# Nanobody substitutions against a Naegleria Alba-like domain protein

The target is a DNA/RNA-binding protein Alba-like domain-containing protein from Naegleria. The binder is a nanobody, and both chains are numbered sequentially.

Target sequence: MSTSSNVPQGKQDDNKIQVSATKQSLSFYVYLSKKFLKNNEEIELSGLGSAINTVVSCAEILKNQKLATISKIQTSTVPVSSKNEQSFQKAKIQIYLKKTAGFDAIIQKQEEEQEERKKQKEQK

Starting nanobody: QVQLVESGGGLVQAGGSLRLSCAASGRTFSTYDMGWFRQAPGKEREIVGAIDKSGSFTYYADSVRGRVTISRDYAQNTVYLQMNSLKPEDTAVYYCAAIFFPRSSDGSGREPNYYWGQGTQVTVSS

Here is the predicted structure of the unmutated complex.
């Protein structure tokens, strides 16, 4: 189906994030993951080669903050074509993260902690 | 297709405040998440904060937590970053970004892409 209008919302492409090691920082992918988890019960983070470290680090941060649990990890080796028409094999990881029952409360608490720090500084 | 113009940067003493503004072109404003990023000399560009296209979800980096507030005004097509209690380590060029999520070319997922403003310098003296 080449049109976007009749595809069920939030199932296929809206919950998948392709991570790059060089285009954006780890902290950005943590933000993006939180945003996608707000609207999805499960998200997928994927990365190739050097991006694998960023995928794993992002998943661990979300787990340690109790925002998500890891439901599945898949590894594979995939061919990647270069601009020179050379074909390389790269390792790939896909980590599936399921939103925790406490996700919304934890996100709200993080925002409230920012508000409290602002109010304390304004009282000086 | 979107153009972004930042303003409000400048020199400020530590402990001071600045409000950055980002004027966005046209009616496409409401289709983007909006973000503020910064880049200090010799460092990579990093997110400072973001607000989703509906305005209901915000995110702030730990380094600025409790000191900044991002907001957006749909009538003015403008995004704001209020920064308080500024520190010398906040010295950087601050960039406004319109954020969208195209499908990757191999269909494996979405990856972020950006329209960047030209940046505004914030310098915090001790």
């Amino acid at each position: 189906m080449s049109t976007s209008s009749n595809v069920p919302q939030g199932k296929q492409d809206d919950n998948k994030i392709q991570v790059s090691a060089t285009k954006q920082s780890l902290s950005f992918y943590v933000y993006l993951s939180k945003k996608f988890l707000k609207n999805n019960e499960e998200i997928e983070l994927s990365g190739l080669g050097s991006a694998i470290n960023t995928v794993v680090s992002c998943a661990e941060i979300l787990k340690n903050q109790k925002l998500a649990t890891i439901s599945k990890i898949q590894t594979s080796t995939v061919p990647v074509s270069s601009k020179n028409e050379q074909s390389f094999q790269k390792a790939k990881i896909q980590i599936y993260l399921k939103k925790t029952a406490g996700f919304d409360a934890i996100i709200q608490k993080q925002e409230e902690e920012q508000e409290e720090r602002k109010k304390q500084k304004e009282q000086k | 297709q979107v153009q972004l113009v930042e303003s409000g940067g400048g020199l400020v003493q530590a402990g001071g405040s600045l409000r950055l503004s980002c004027a966005a072109s046209g009616r496409t404003f409401s289709t983007y998440d909006m973000g503020w990023f910064r880049q200090a000399p010799g460092k990579e560009r990093e997110i400072v904060g973001a607000i989703d296209k509906s305005g209901s979800f915000t995110y702030y980096a730990d380094s600025v937590r409790g000191r900044v507030t991002i907001s957006r005004d749909y009538a003015q097509n403008t995004v704001y970053l209020q920064m308080n209690s500024l520190k010398p380590e906040d010295t950087a060029v601050y960039y406004c970004a319109a954020i969208f999520f195209p499908r990757s070319s191999d269909g494996s997922g979405r990856e972020p892409n950006y329209y960047w403003g030209q940046g505004t310098q914030v310098t915090v003296s001790s």

All structures and effects here come from computation on modelled interfaces; none was measured in an experiment.

## G109W

What happens when the binder's G109, in CDR3, becomes tryptophan?

Result: The G109W mutant is inferior to the starting design by the score, so G109 stays. Glycine only grazes the target's K16 and Q18, while W109 lies against K16, I17 and Q18. Elsewhere, R103 loses its packing on D13, S108 its hydrogen bond to Q18, and R110 its backbone pairing with K16. The likely reason is that the bulky ring costs more in neighboring contacts than it adds.

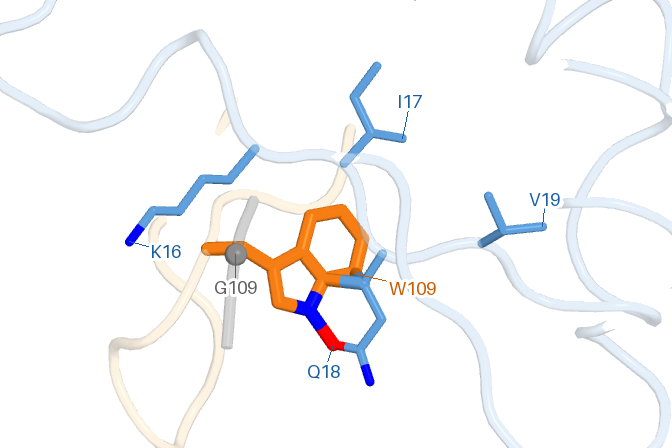
G109W beside target residues K16, I17 and Q18, with the old side chain in gray, the new one in orange and the target's residues in blue. Dashes in these pictures mark polar contacts in a single prediction; a bond that most other predictions lack is treated as absent in the text.

## Y59R

Can arginine replace the binder's Y59, in CDR2?

Result: Y59R is computed to be unfavorable, and the running best is unchanged. Y59 rests on the target's Y31, whereas the model cannot place R59 with confidence. Losing an aromatic partner for Y31 is a plausible cause.

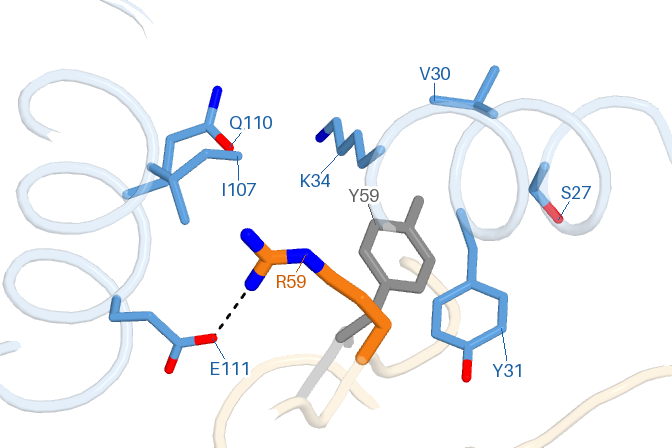
Y59R, shown with target residues Y31, K34 and Q110.

## Y114L

Does the binder's Y114, late in CDR3, do better as leucine?

Result: Y114L is superior by the score and becomes the running best. Y114 packs against the target's Q24; L114 turns to F28 instead. Nearby, I99 gains contact with Y31 and F101 with F36. A nonpolar side chain probably suits the aromatic F28 better than it would suit a polar neighbor.

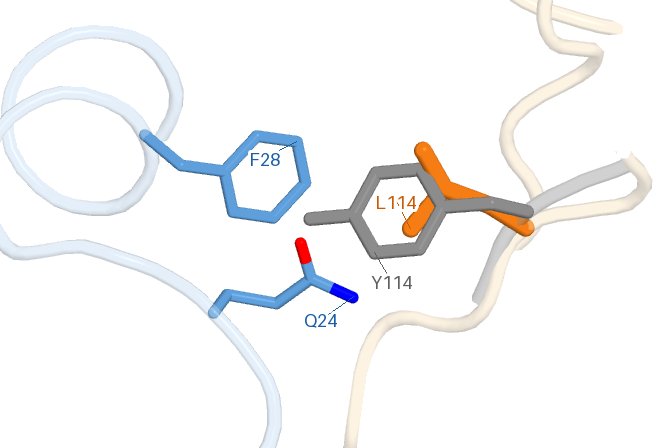
Y114L, shown with target residues Q24 and F28.

## D106E

What does one more carbon do at the binder's D106, in CDR3, when it becomes glutamate?

Result: D106E scores about level with the running best and is not carried forward. Neither acid holds a steady contact with the target in these models. The substitution also keeps the negative charge, which fits the lack of a clear effect.

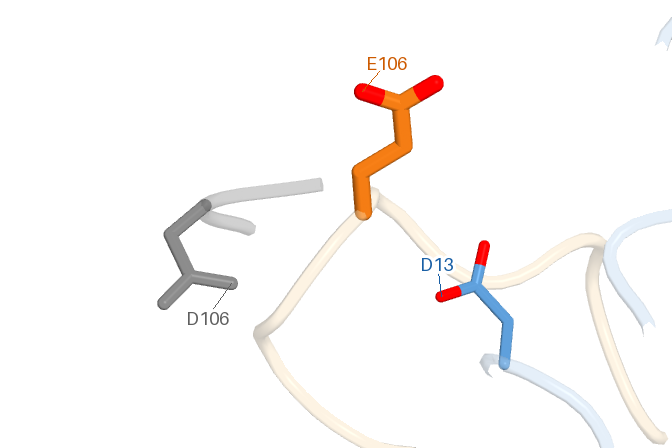
D106E near target residue D13, with the old binder laid onto the new pose.

## R110V

Can the binder's R110, in CDR3, give up its charge for valine?

Result: This substitution is computed to be favorable, and R110V joins Y114L in the running best. R110 forms a salt bridge with the target's D14 and a hydrogen bond to the backbone of D13. V110 loses both but keeps the backbone pairing with K16 and Q18, and it packs on F36. That nonpolar contact may outweigh the lost charge pair.

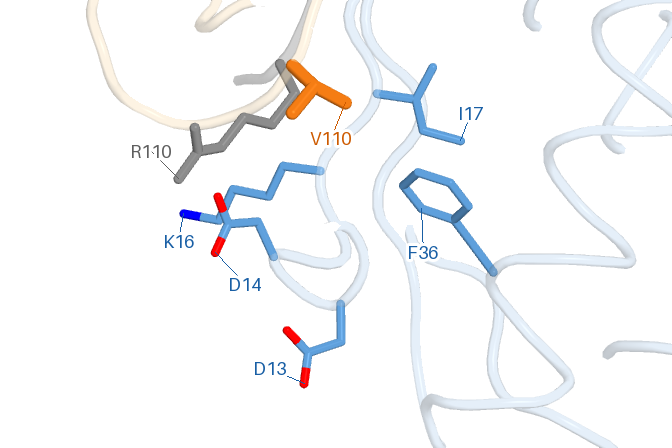
R110V, shown with target residues D13, D14, K16 and F36.

## D33I

What if the binder's D33, in CDR1, becomes isoleucine?

Result: D33I is far inferior by the score, and D33 is retained. The aspartate forms a salt bridge with the target's K35 and a hydrogen bond to Y31. I33 still touches both residues but can offer neither interaction. The missing negative charge opposite K35 is the likeliest explanation.

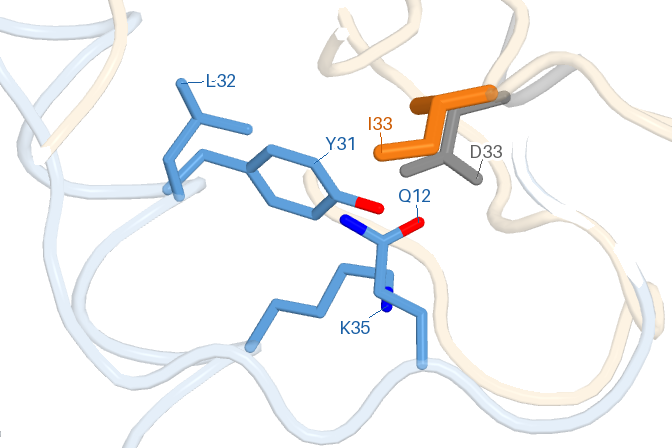
D33I, shown with target residues Y31, L32 and K35.

## F101T

Does the binder's F101, in CDR3, need its aromatic ring, or will threonine serve?

Result: F101T ranks about equal to the running best, so F101 remains. The phenylalanine packs on the target's L32 and F36; T101 keeps only L32. Meanwhile I99 gains contact with Y31, and S108 gains a hydrogen bond to Q18. These gains may offset the smaller side chain's loss.

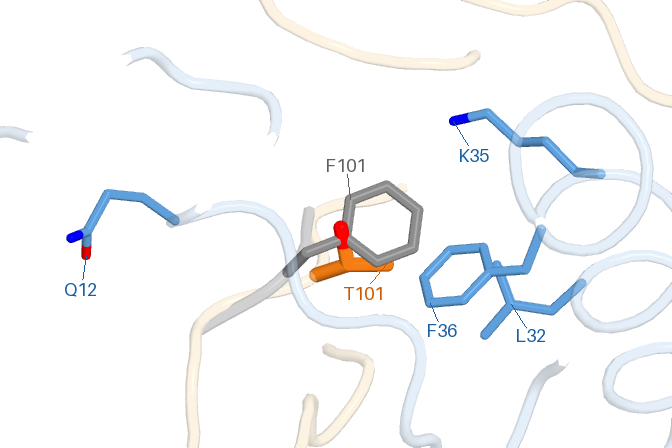
F101T, shown with target residues L32, K35 and F36.

## G109R

How does G109, now flanked by V110, respond to arginine?

Result: G109R is computed to be unfavorable, leaving the running best as it was. R109 packs on the target's K16, which glycine only grazes, but V110 loses its backbone pairing with K16. Two positive charges side by side offer no obvious attraction, which may add to the cost.

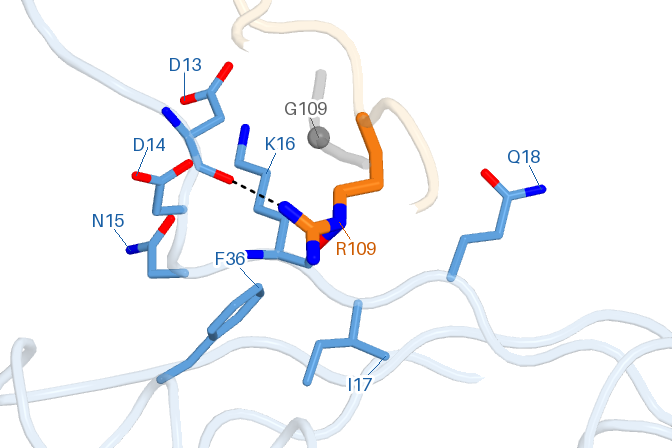
G109R, shown with target residues D14, K16, Q18 and F36.

## S108W

Is there room for tryptophan at the binder's S108, in CDR3?

Result: The S108W mutant is far inferior to the running best, and S108 stays. Serine makes only slight contact with the target's K16, while W108 reaches L48. E111 gains a salt bridge with K23, but S104 loses contact with Q18 and P112 with I17. The size of the drop is not fully explained by these contacts, though tryptophan's bulk is a reasonable suspect.

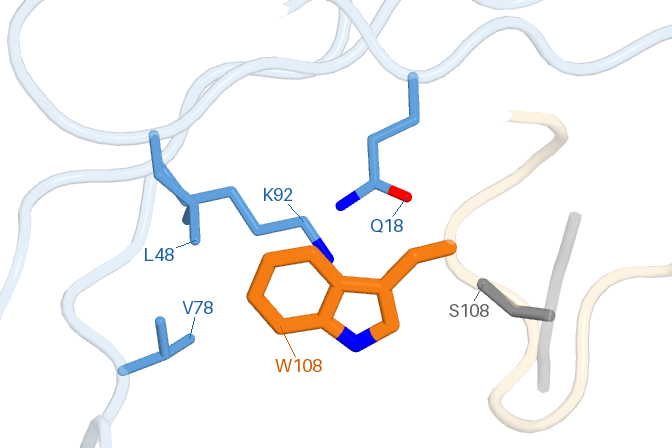
S108W near target residues Q18, L48 and K92, with the old binder laid onto the new pose.

## P102V

What follows when the binder's P102, in CDR3, becomes valine?

Result: P102V makes no clear difference by the score, and it is not carried forward. Neither side chain has a steady contact with the target. Around it, the backbone of S105 gains a hydrogen bond to Q18 while P112 swaps I17 for Y29. Such mixed changes are consistent with a neutral outcome.

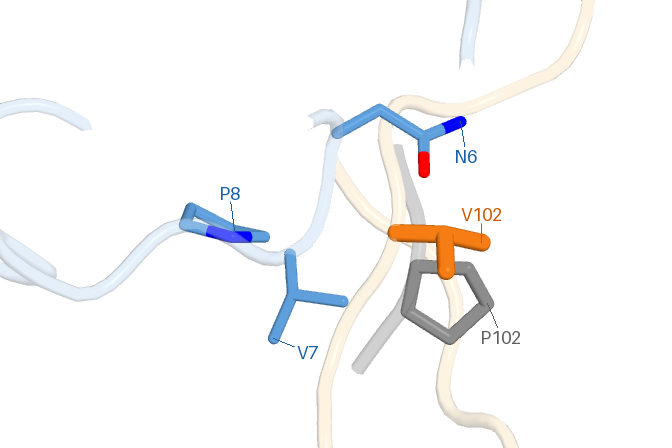
P102V, shown with target residues N6, V7 and P8.

## D33P and I99Q

What do two substitutions do together, D33P in CDR1 and I99Q in CDR3?

Result: The double mutant is far inferior by the score, and neither substitution is kept. D33 provides a salt bridge with the target's K35 and I99 packs on F28, but the model places neither replacement confidently. Proline cannot supply the lost charge, and glutamine is a polar substitute beside an aromatic residue. The pair does not show how much each contributes.

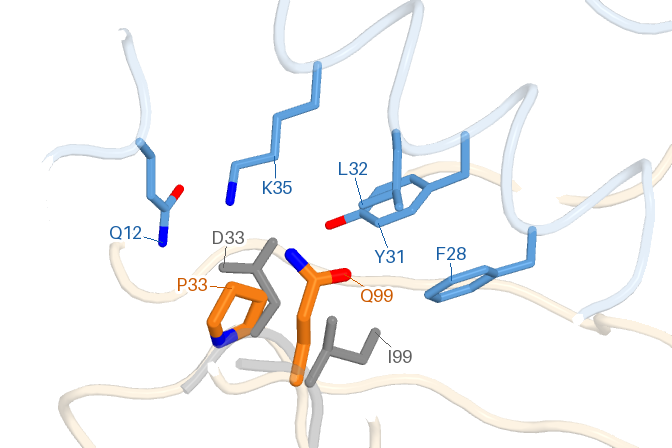
D33P and I99Q near target residues F28, Y31 and K35, with the mutant laid onto the earlier pose.

## R103V

Does the binder's R103, in CDR3, matter if it becomes valine?

Result: R103V is computed to be unfavorable, so arginine stays. In the running best, R103 has no steady contact, and V103 only brushes the target's D13. E111 gains a salt bridge with K23 but loses its packing on Q18. The contacts do not account for the decline; losing a positive charge near acidic D13 is one possibility.

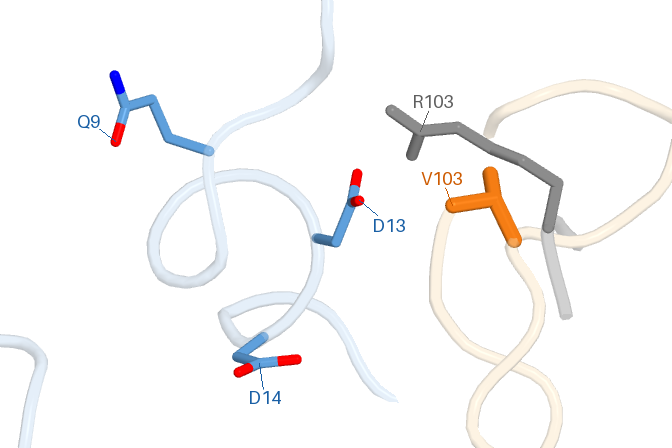
R103V, shown with target residues Q9, D13 and D14.

## I99K and L114T

How does CDR3 respond to I99K and L114T made together?

Result: This pair is far inferior to the running best, and both substitutions are dropped. I99 packs on the target's F28, and L114 on Q24 and F28; neither replacement keeps a steady contact. The whole pose also shifts, and framework F37 loses F28. Two nonpolar side chains became polar ones, a plausible cause, but their effects cannot be separated here.

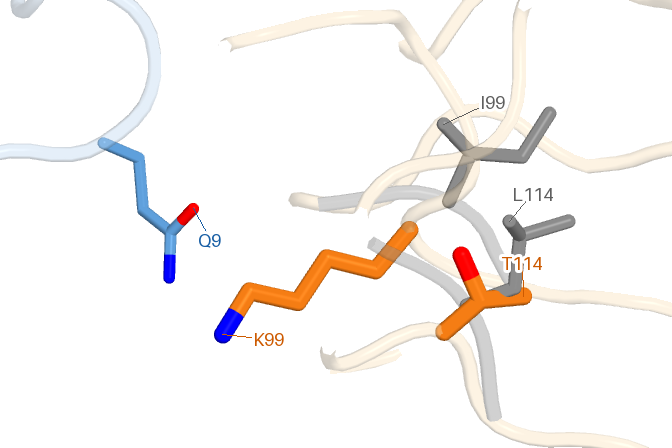
I99K and L114T near target residue Q9, with the old binder laid onto the new pose.

## S108G and V110Y

Can S108G and V110Y be made together in CDR3?

Result: The double mutant scores about the same as the running best, which remains in place. G108 only grazes the target's D13, much as S108 did K16. Y110 keeps the backbone pairing with K16 and Q18 and the packing on F36, while adding D14. Preserving those main contacts may explain the small net effect.

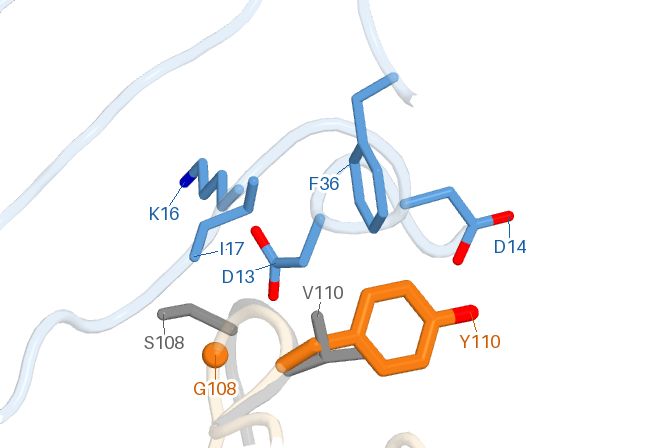
S108G and V110Y, shown with target residues D13, D14, K16 and F36.

## I99W

What does tryptophan do at the binder's I99, in CDR3?

Result: I99W is superior by the score and enters the running best alongside L114 and V110. I99 packs on the target's F28; W99 covers both F28 and Y31. D33 loses its hydrogen bond to Y31 in the same model. A large aromatic side chain plausibly suits this aromatic pair.

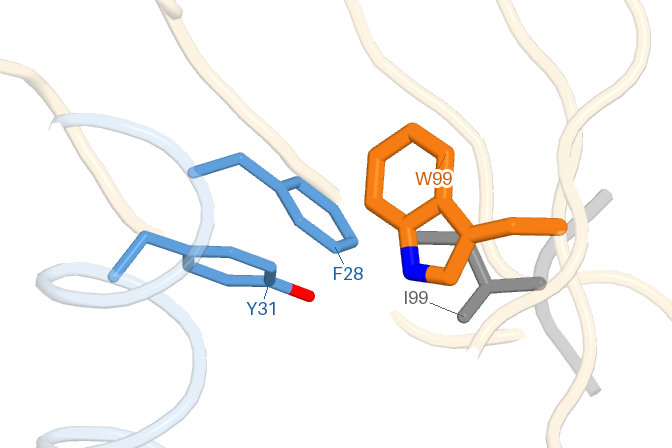
I99W, shown with target residues F28 and Y31.

## F57D and L114T

What if F57D, in CDR2, is combined with L114T, in CDR3?

Result: The combination is computed to be favorable, and both substitutions are carried forward. F57 packs on the target's K35 and K38, whereas D57 forms salt bridges with both. T114 gives up F28 but hydrogen-bonds to Q24. D33 loses its salt bridge with K35 as D57 gains one. Opposite charges make D57 an attractive explanation, but the gain cannot be assigned to either substitution alone.

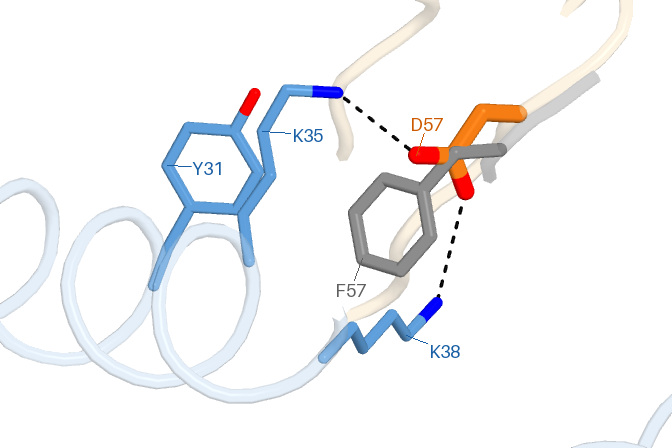
F57D, shown with target residues Y31, K35 and K38.

## D57N and N113D

Does the binder still do well with D57N in CDR2 and N113D in CDR3?

Result: The double mutant is inferior by the score, and D57 and N113 are restored. D57 bridges the target's K35 and K38, but neutral N57 has no steady contact. N113 barely met K23, and D113 does not hold it either. Loss of the charge at position 57 is the likelier problem, although the two substitutions were not tested apart.

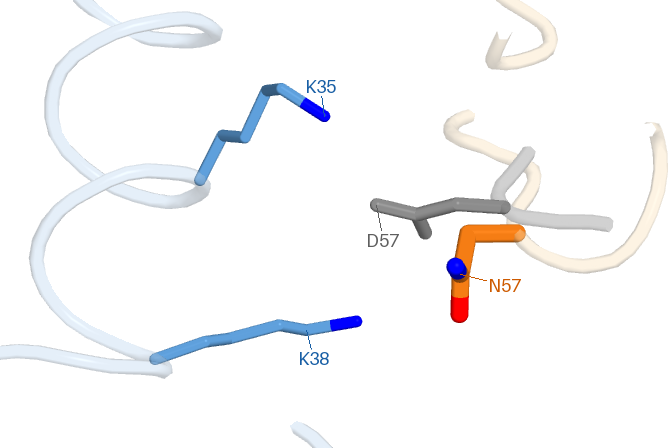
D57N, shown with target residues K35 and K38.

## V110L

Can the valine at position 110 grow into leucine?

Result: V110L is computed to be neither better nor worse to any clear degree, so V110 stays. Both side chains pack on the target's F36 and keep the backbone pairing with K16 and Q18. Similar nonpolar character probably explains the similar scores.

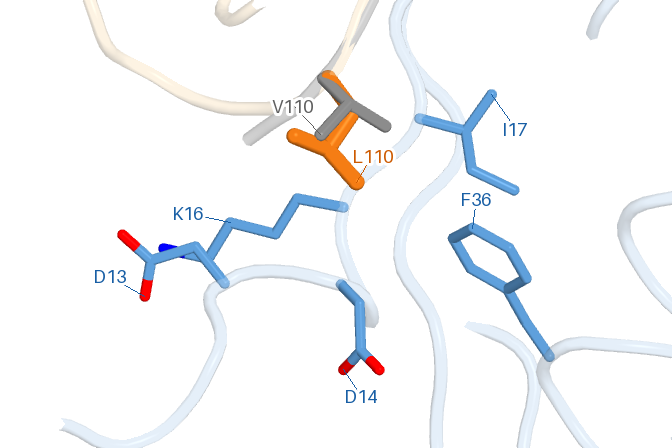
V110L, shown with target residues D14, K16, I17 and F36.

## The best design

The overall best carries F57D, I99W, R110V and Y114T, and it ranks far better than the start by the score.

Final nanobody: QVQLVESGGGLVQAGGSLRLSCAASGRTFSTYDMGWFRQAPGKEREIVGAIDKSGSDTYYADSVRGRVTISRDYAQNTVYLQMNSLKPEDTAVYYCAAWFFPRSSDGSGVEPNTYWGQGTQVTVSS

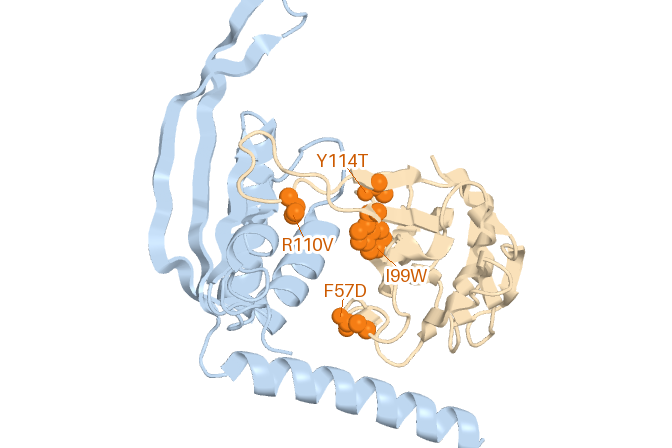
The whole final complex, with the target in pale blue, the binder in pale orange and the side chains that differ from the start as orange spheres.

## What this target wants from a binder

The predictions favor an aromatic surface over the target's F28 and Y31. W99 serves both, and Y59 adds to Y31; arginine at 59 is unfavorable, and the polar replacements at 99 appear only in poor double mutants.

Next to this surface, the lysines K35 and K38 favor negative charge. D57 meets both in the final model, though its benefit was never isolated. D33 mattered greatly when it was the one bridging K35. Its value after D57 takes over that contact is untested.

At position 110, a nonpolar side chain against F36 is favored, provided the backbone pairing with K16 and Q18 survives. Valine and leucine score alike, and tyrosine is tolerated alongside S108G. Glycine is the safest choice at 109, since both larger replacements score worse. Tryptophan at 108 is best avoided.

Position 114 depends on context: leucine beats tyrosine beside F28, while threonine bonds to Q24 in the final design but also appears in a poor pair with I99K. R103 is worth keeping, even though its contacts do not explain why. Positions 102 and 106 tolerated the conservative changes tried, and 101 accepted threonine, so they offer some freedom.